The target is a protein containing a B30.2/SPRY domain, from Archelosauria. Its binding site is formed mostly by loops, together with parts of the strands and the N-terminal segment.

Target sequence: MAAQRLEVLSGRFVPQQRRFSSKDPLRRAASAPEPEAGWSLQTPYPPLAAHLLAVLRGSDSLRGYPKMKVYREKEDVILDPDTAHPSLTLSKDRRSMTATNTRLALANDPGRFDIYSCVLGSDGYTSGTHYWDVEVAGTGGWALGVTRESASRKGWFNFSPEQGTWAIQLSMGQYREVTAEWSPLDPPQGPSKIRVYLDYEGGVVCFYDADTMARIHTFTSSFKGKIYPFFWVWSVGTSLRLCPPATLQ

The binder is a nanobody of 121 residues, with this starting sequence: QVQLVESGGGLVQPGGSLRLSCAASGFTFDEYAMTWVRQAPGKGPEWIATILSTGPTNYADSTKGRFTISRDNAKNTLYLQMTSLKPEDTALYYCARNSGPGAPVHEYDYRGPGTQVTVSS

Structure prediction before any mutation:
Amino acid sequence: MAAQRLEVLSGRFVPQQRRFSSKDPLRRAASAPEPEAGWSLQTPYPPLAAHLLAVLRGSDSLRGYPKMKVYREKEDVILDPDTAHPSLTLSKDRRSMTATNTRLALANDPGRFDIYSCVLGSDGYTSGTHYWDVEVAGTGGWALGVTRESASRKGWFNFSPEQGTWAIQLSMGQYREVTAEWSPLDPPQGPSKIRVYLDYEGGVVCFYDADTMARIHTFTSSFKGKIYPFFWVWSVGTSLRLCPPATLQ
Amino acid sequence: QVQLVESGGGLVQPGGSLRLSCAASGFTFDEYAMTWVRQAPGKGPEWIATILSTGPTNYADSTKGRFTISRDNAKNTLYLQMTSLKPEDTALYYCARNSGPGAPVHEYDYRGPGTQVTVSS
């Protein structure tokens, strides 16, 4: 008989995250009528203009937004093969990682993941704002985000913000926060490209659909030490690919 | 086709022992981590233990010290040795294949039909 797929186990799932919320306390129940005669804010703003209005209107609540709208190039994130779990195959340009069901014969370097099929970016950050884009391929079985330099890499451990990892995942067709409680996320559509944004001093990691800039999830934390781009791919044949800056082609 | 078939369940007195087996076929067994999961009536699935193809094991706190997961890669067989059984261990026990060699310990892509373990005096 063919085996059946399994769900997240009980005893490890504890709902704790607030669900993703929209900007206005609610789009109002769809039953809310439009005003019959009063003026209203009818013009949809372009995404950039709407962002500027949110900044101007909420000056005392700007912490959740990037402080500057200055053009920054995305980071050129290159994977560190010395951190890569033996079941990951990295591309020659160090921008793609693919889960396989075979293990490479790799040295058990102190910084290499040995249980979980993770890999880190080569550069970590201790200040400033940074972002990179990741293309996702396949049907899931991946996580991505950031991790603390001091977070565990060896043996059995849990991933969570408390343990120094801030990540989102696609697991069994469902988007979730990577926490001990496995809180679900609800992105507008299944993104094919995800932007990770780190504001070190602001204590924020945000995830966006890179094509629409719709926000998927936000972590708030007090970062200490060096923070690395983090990737975890476990379903055989699933790949993640880092998108280089346009200036590098 | 991935197939997982559990056996060895049954009725046992509290304090007793059972050994569960799981015959695996349809995939390269020694390339996958394997997991035991149980489900008691009216409850969700509960992770029990995982064993990597290379031997390292991890156990849930509820069964640590009483249950031992093991595997025989030459026979494509997973085992669960259960001792000091309690009525709370009554459940349907499933053999499961983890989603990949480096997957989350609680993430599996296939399970068998299960074998019933009933602990009752």

All structures here are computed rather than measured, as is every judgment of whether a swap strengthens, weakens or preserves binding. Numbering runs sequentially along each chain, not by an antibody scheme. Each variant is built on the best design so far and compared with it, and its swaps are carried forward only where stated.

## Variant 1: S99L + G102N

S99L + G102N is predicted to be highly unfavorable for binding. In the binder's CDR3, Ser99 grazes target residues 234 to 236, while the backbone of Gly102 hydrogen-bonds to target Ser117 and Trp232. The variant yields no reliable pose, so its contacts are unknown. A side chain at 102 may obstruct the backbone's close approach, although Leu99 could also contribute.

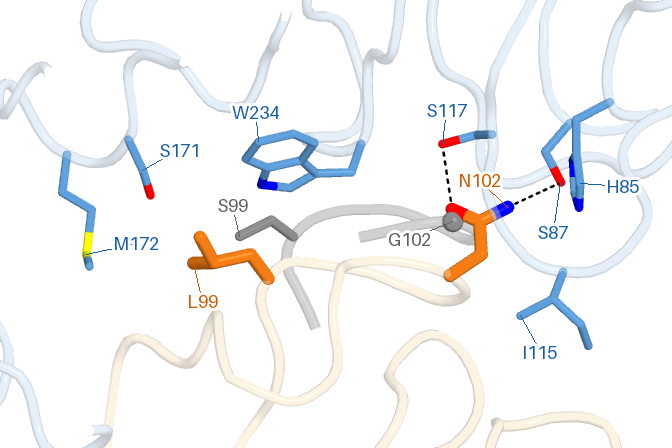
G102N and S99L, with old side chains in gray, new ones in orange and target residues, including Ser117 and Trp234, in blue. Dashes in these pictures mark polar contacts in a single prediction; the description keeps to bonds found in a majority of the models.

## Variant 2: P56F + D109Q

In this model, P56F + D109Q appears to leave the binder much worse at binding the target. In CDR2, Phe56 rests against target Ile115 and Trp156, where proline only brushed the tryptophan. In CDR3, position 109 trades faint contact with target Gln4 and Arg5 for faint contact with Leu6. The pose shifts, possibly to accommodate the phenyl ring.

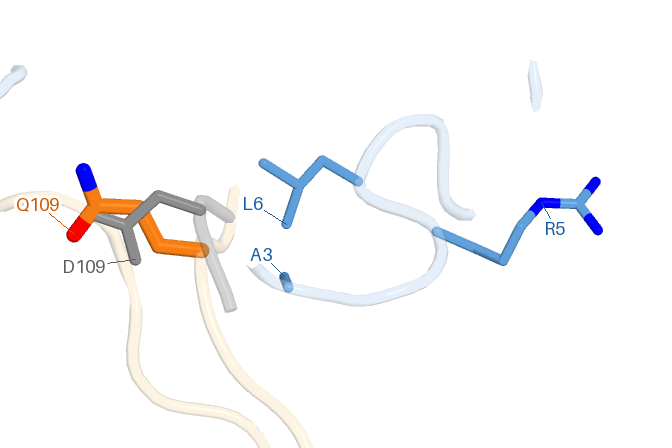
D109Q with target Ala3, Arg5 and Leu6.

## Variant 3: P101D

The P101D variant, modelled in complex with the target, is seemingly a stronger binder. Pro101 of CDR3 lies against target Ser87 and Asn101, whereas aspartate forms a salt bridge with target Arg103. Pairing opposite charges in this polar patch probably explains the gain. The swap is carried forward.

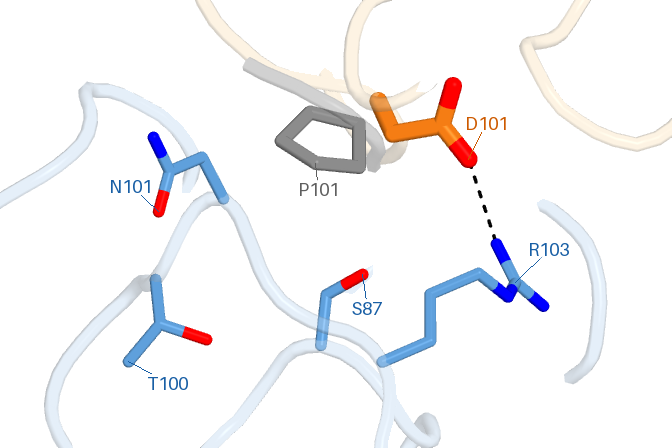
P101D with target Ser87, Asn101 and Arg103.

## Variant 4: A33G + P56S

The binder bearing A33G + P56S is predicted to outperform the best design so far. Position 33 in CDR1 makes no lasting target contact before or after. In CDR2, Ser56 hydrogen-bonds to target Trp156, which proline only skimmed, and the pose shifts. The new bond is a plausible cause, but either swap could also help by loosening its loop. Both are kept.

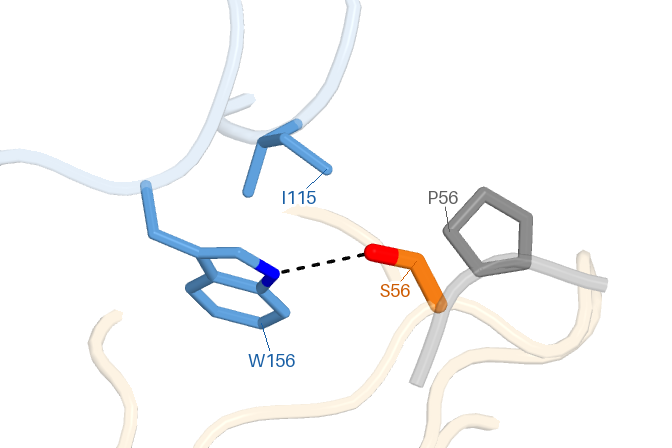
P56S with target Ile115 and Trp156.

## Variant 5: E31R + D101L

Against the best design so far, E31R + D101L is computed to bind more weakly. Glu31 of CDR1 hydrogen-bonds to target Asn101, which arginine hardly reaches. The binder's Leu101 fits against target Ser87, Asn101 and Thr102 but gives up the salt bridge to Arg103. Either lost polar interaction could account for the decline.

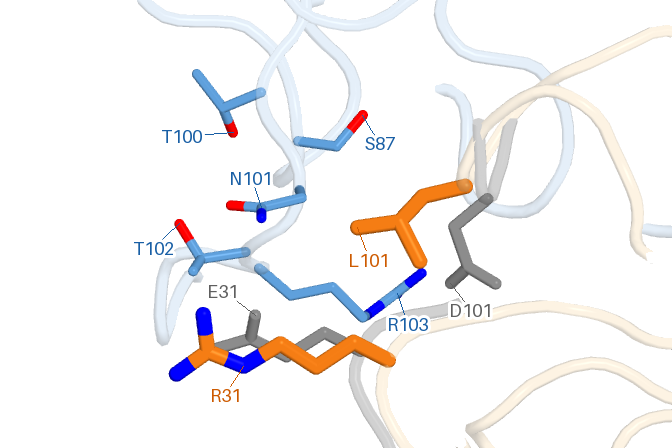
D101L and E31R with target Ser87, Asn101, Thr102 and Arg103.

## Variant 6: G102R + Y110F

In brief, the prediction for G102R + Y110F is far worse. The binder's Arg102 reaches target His85, Ser87 and Thr100, but the backbone bonding to Ser117 disappears and the new positive charge sits near target Arg103. The pose shifts. Phe110 in CDR3 meets target Arg5, where tyrosine had no stable partner, and the binder's Glu107 gains a hydrogen bond to target Trp234. These additions apparently cannot offset the lost backbone pairing and likely repulsion.

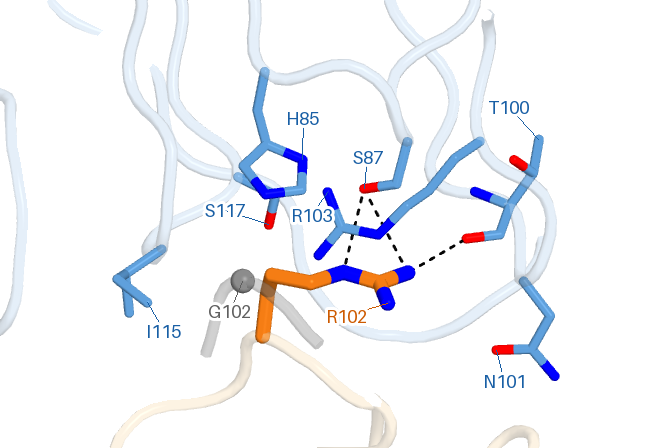
G102R with target His85, Ser87, Arg103 and Ser117.

## Variant 7: N98L + V105P

N98L + V105P is predicted to be favorable for binding. Within CDR3, position 98 has no persistent target contact in either form, and Pro105 leans on target Trp156 as valine did. Nearby, the binder's Glu107 gains packing against target Ser171 and Met172. The swapped residues' own contacts do not explain the gain, which may come from a better-shaped or stiffer loop. Both swaps are carried forward.

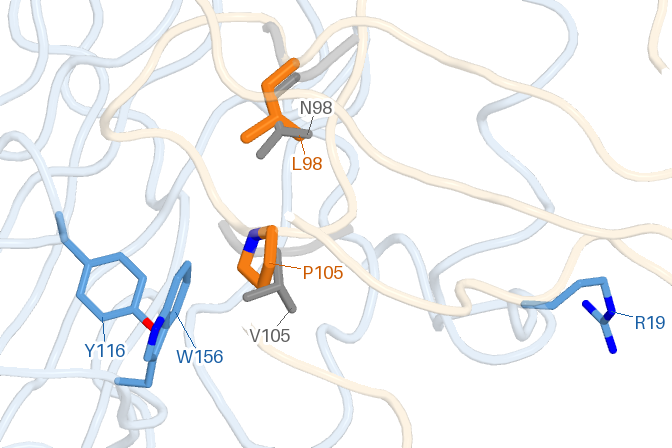
V105P and N98L with target Arg19, Tyr116 and Trp156.

## Variant 8: L52F + S99N

In this model, L52F + S99N appears to weaken binding greatly. Phe52 in CDR2 touches target Ile115 and Trp156, as leucine did. The binder's Asn99 meets target Trp234 and hydrogen-bonds to Ser235, but loses serine's backbone bond to Val236. The pose shifts, and framework Val2 loses its backbone bond to target Ala3. The larger side chains may displace the binder enough to disturb distant contacts.

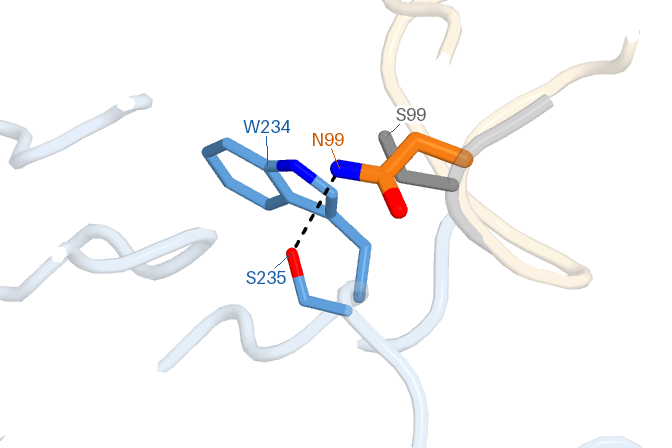
S99N with target Trp234 and Ser235.

## Variant 9: D101F + H106D

Modelled in complex with the target, the D101F + H106D variant is seemingly a weaker binder. Its Phe101 covers target Ser87, Asn101, Thr102 and Arg103 but cannot form the salt bridge. Further along CDR3, Asp106 abandons histidine's packing against target Phe13 and Trp182. The backbone bond from Ser99 to target Val236 also goes, so several losses may contribute.

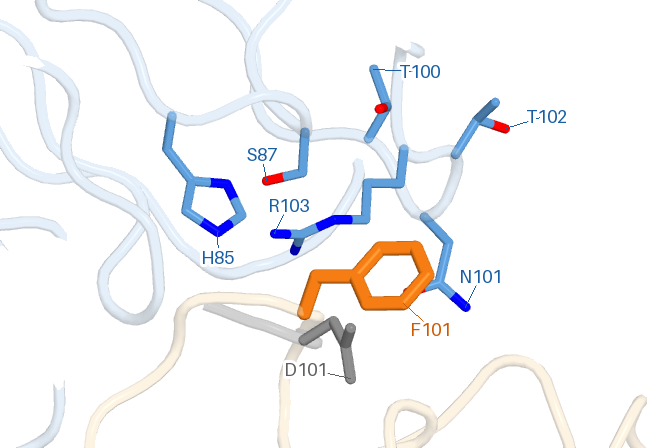
D101F with target Ser87, Asn101, Thr102 and Arg103.

## Variant 10: G102A + P104N

The binder bearing G102A + P104N is expected to fall far short of the best design so far. In a shifted pose, Ala102 touches target Trp234 but lacks glycine's backbone bonds to Ser117 and Trp232. The binder's Asn104 retains proline's contact with target Trp232 and Trp234 but not Trp182. Even a methyl group may be too much at 102, though a polar amide among tryptophans could also be costly.

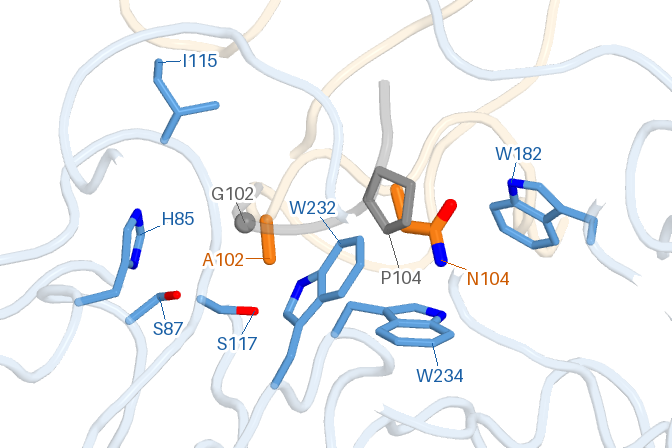
G102A and P104N with target Ser117, Trp182, Trp232 and Trp234.

## Variant 11: D30S + N58Y

Compared with the best design so far, D30S + N58Y gives much weaker predicted binding. Position 30 in CDR1 has no settled target contact either way. In CDR2, Tyr58 extends asparagine's contact with target Trp156 to Ile115, and the pose shifts. Target Trp156 gains contact with framework Trp47 but loses the binder's Leu52 packing and Ser56 hydrogen bond, suggesting that the ring disrupts an existing fit.

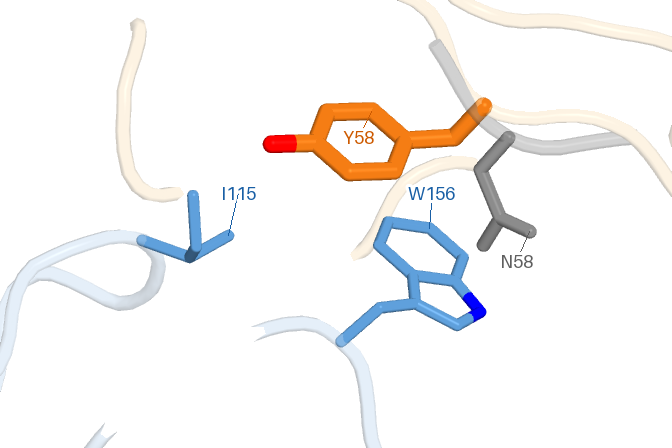
N58Y with target Ile115 and Trp156.

## Variant 12: Y110F

In a word, the predicted effect of Y110F is neutral. The binder's Tyr110 now rests on target Ala3, while phenylalanine holds no steady contact, so that interaction seems dispensable. This also points to G102R as the likelier cause of the decline in variant 6.

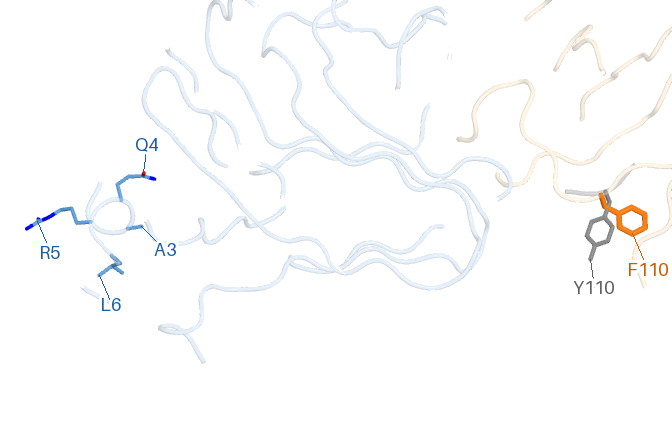
Y110F with target Ala3, Gln4, Arg5 and Leu6.

## Variant 13: N58D + Y108F

N58D + Y108F is predicted to be roughly neutral for binding. The binder's Asp58, close to asparagine in size, stays against target Trp156. In CDR3, Phe108 only grazes target Leu6 and Met172, whereas tyrosine sat firmly on Leu6. The pose shifts and the binder's Tyr110 leaves target Ala3, yet this conservative pair seems tolerated.

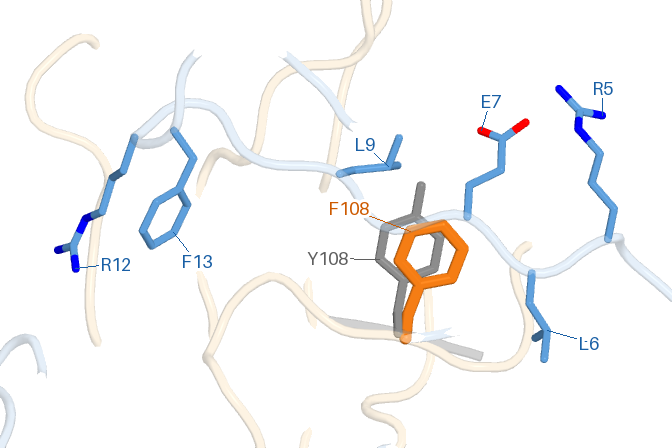
Y108F with target Arg5, Leu6, Leu9 and Phe13.

## Variant 14: E31S + A103W

In this model, E31S + A103W appears to make a far poorer binder. Ser31 lacks glutamate's hydrogen bond to target Asn101. In CDR3, Trp103 lies against target Tyr116 and Trp232 instead of alanine's partner, Trp234. The pose shifts and the binder's Pro105 parts from target Trp156. Crowding by the indole is plausible, but cannot be separated from the loss at 31.

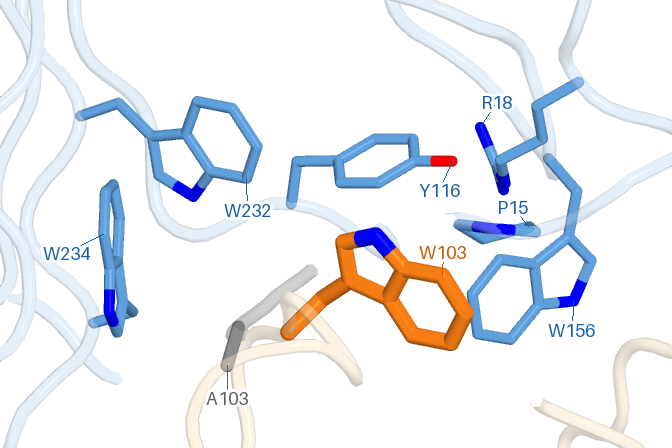
A103W with target Tyr116, Trp156, Trp232 and Trp234.

## Variant 15: S99N + P104M

The S99N + P104M variant, as modelled with the target, seemingly binds less well. Asn99 again exchanges the backbone bond to target Val236 for a hydrogen bond to Ser235. The binder's Met104 keeps target Trp182 and Trp232 but trades Trp234 for Tyr116, while its Glu107 loses packing against target Ser171 and Met172. Flexible methionine may hold the loop less well than proline.

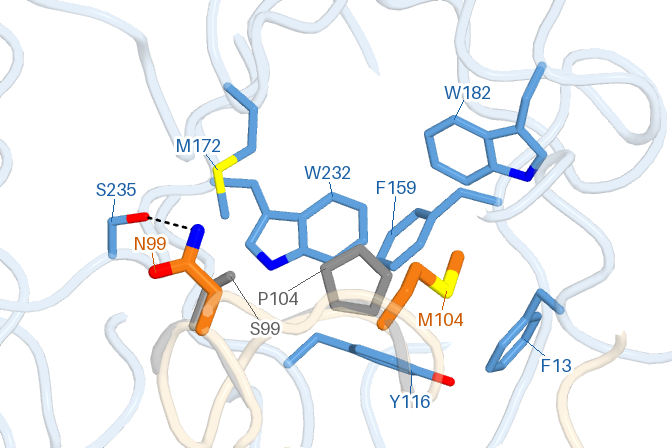
P104M and S99N with target Tyr116, Trp182, Trp232 and Ser235.

## Variant 16: P104Y + Y108K

The binder bearing P104Y + Y108K is predicted to underperform the best design so far by a wide margin. It adopts a different pose, with Tyr104 leaving the target's tryptophans for a glancing contact with Asp114. The binder's Lys108 leaves target Leu6 and scarcely reaches target Asn101. Bulk at 104, charge at 108 or both may be incompatible with the earlier arrangement.

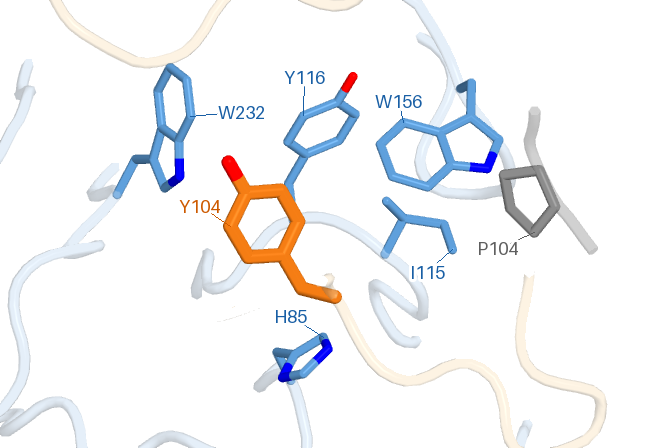
P104Y, with the old binder laid onto the new pose, near target Tyr116, Trp156 and Trp232.

## What the target asks of a binder

The best design overall is variant 7, which carries A33G + P56S + N98L + P101D + V105P. It is predicted to bind far better than the start, with a confidently modelled interface.

Final sequence: QVQLVESGGGLVQPGGSLRLSCAASGFTFDEYGMTWVRQAPGKGPEWIATILSTGSTNYADSTKGRFTISRDNAKNTLYLQMTSLKPEDTALYYCARLSGDGAPPHEYDYRGPGTQVTVSS

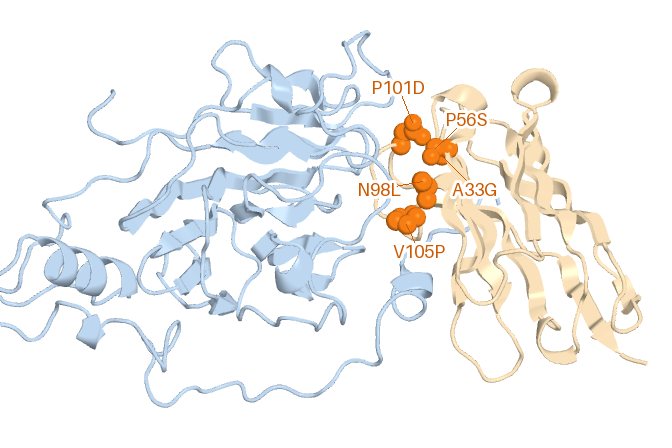
The whole final complex, with the target in pale blue, the binder in pale orange and side chains that differ from the start as orange spheres.

The predictions favor an interface centered on a compact CDR3. The clearest preference is for aspartate at binder position 101, opposite target Arg103. Most others are inferred from paired swaps: glycine at 102 for backbone bonding to target Ser117 and Trp232, serine at 99 beside target Val236, alanine at 103, and prolines at 104 and 105 against the target's tryptophans. The binder's His106 and Glu107 extend this surface to target Phe13, Ser171 and Met172.

Around that core, the models favor Glu31 bonding to target Asn101, and modest side chains around target Trp156: leucine at 52, serine at 56, and asparagine or aspartate at 58. Framework Val2 and Arg111 pair with the target's N-terminal backbone, and binder positions 108 and 110 appear to accept phenylalanine.

The predictions argue against a side chain at 102, loss of the charge at 101, and aromatic bulk at 52, 56, 58, 103 or 104. Larger residues often find new contacts here, but these tend to come with a displaced pose and the loss of existing interactions.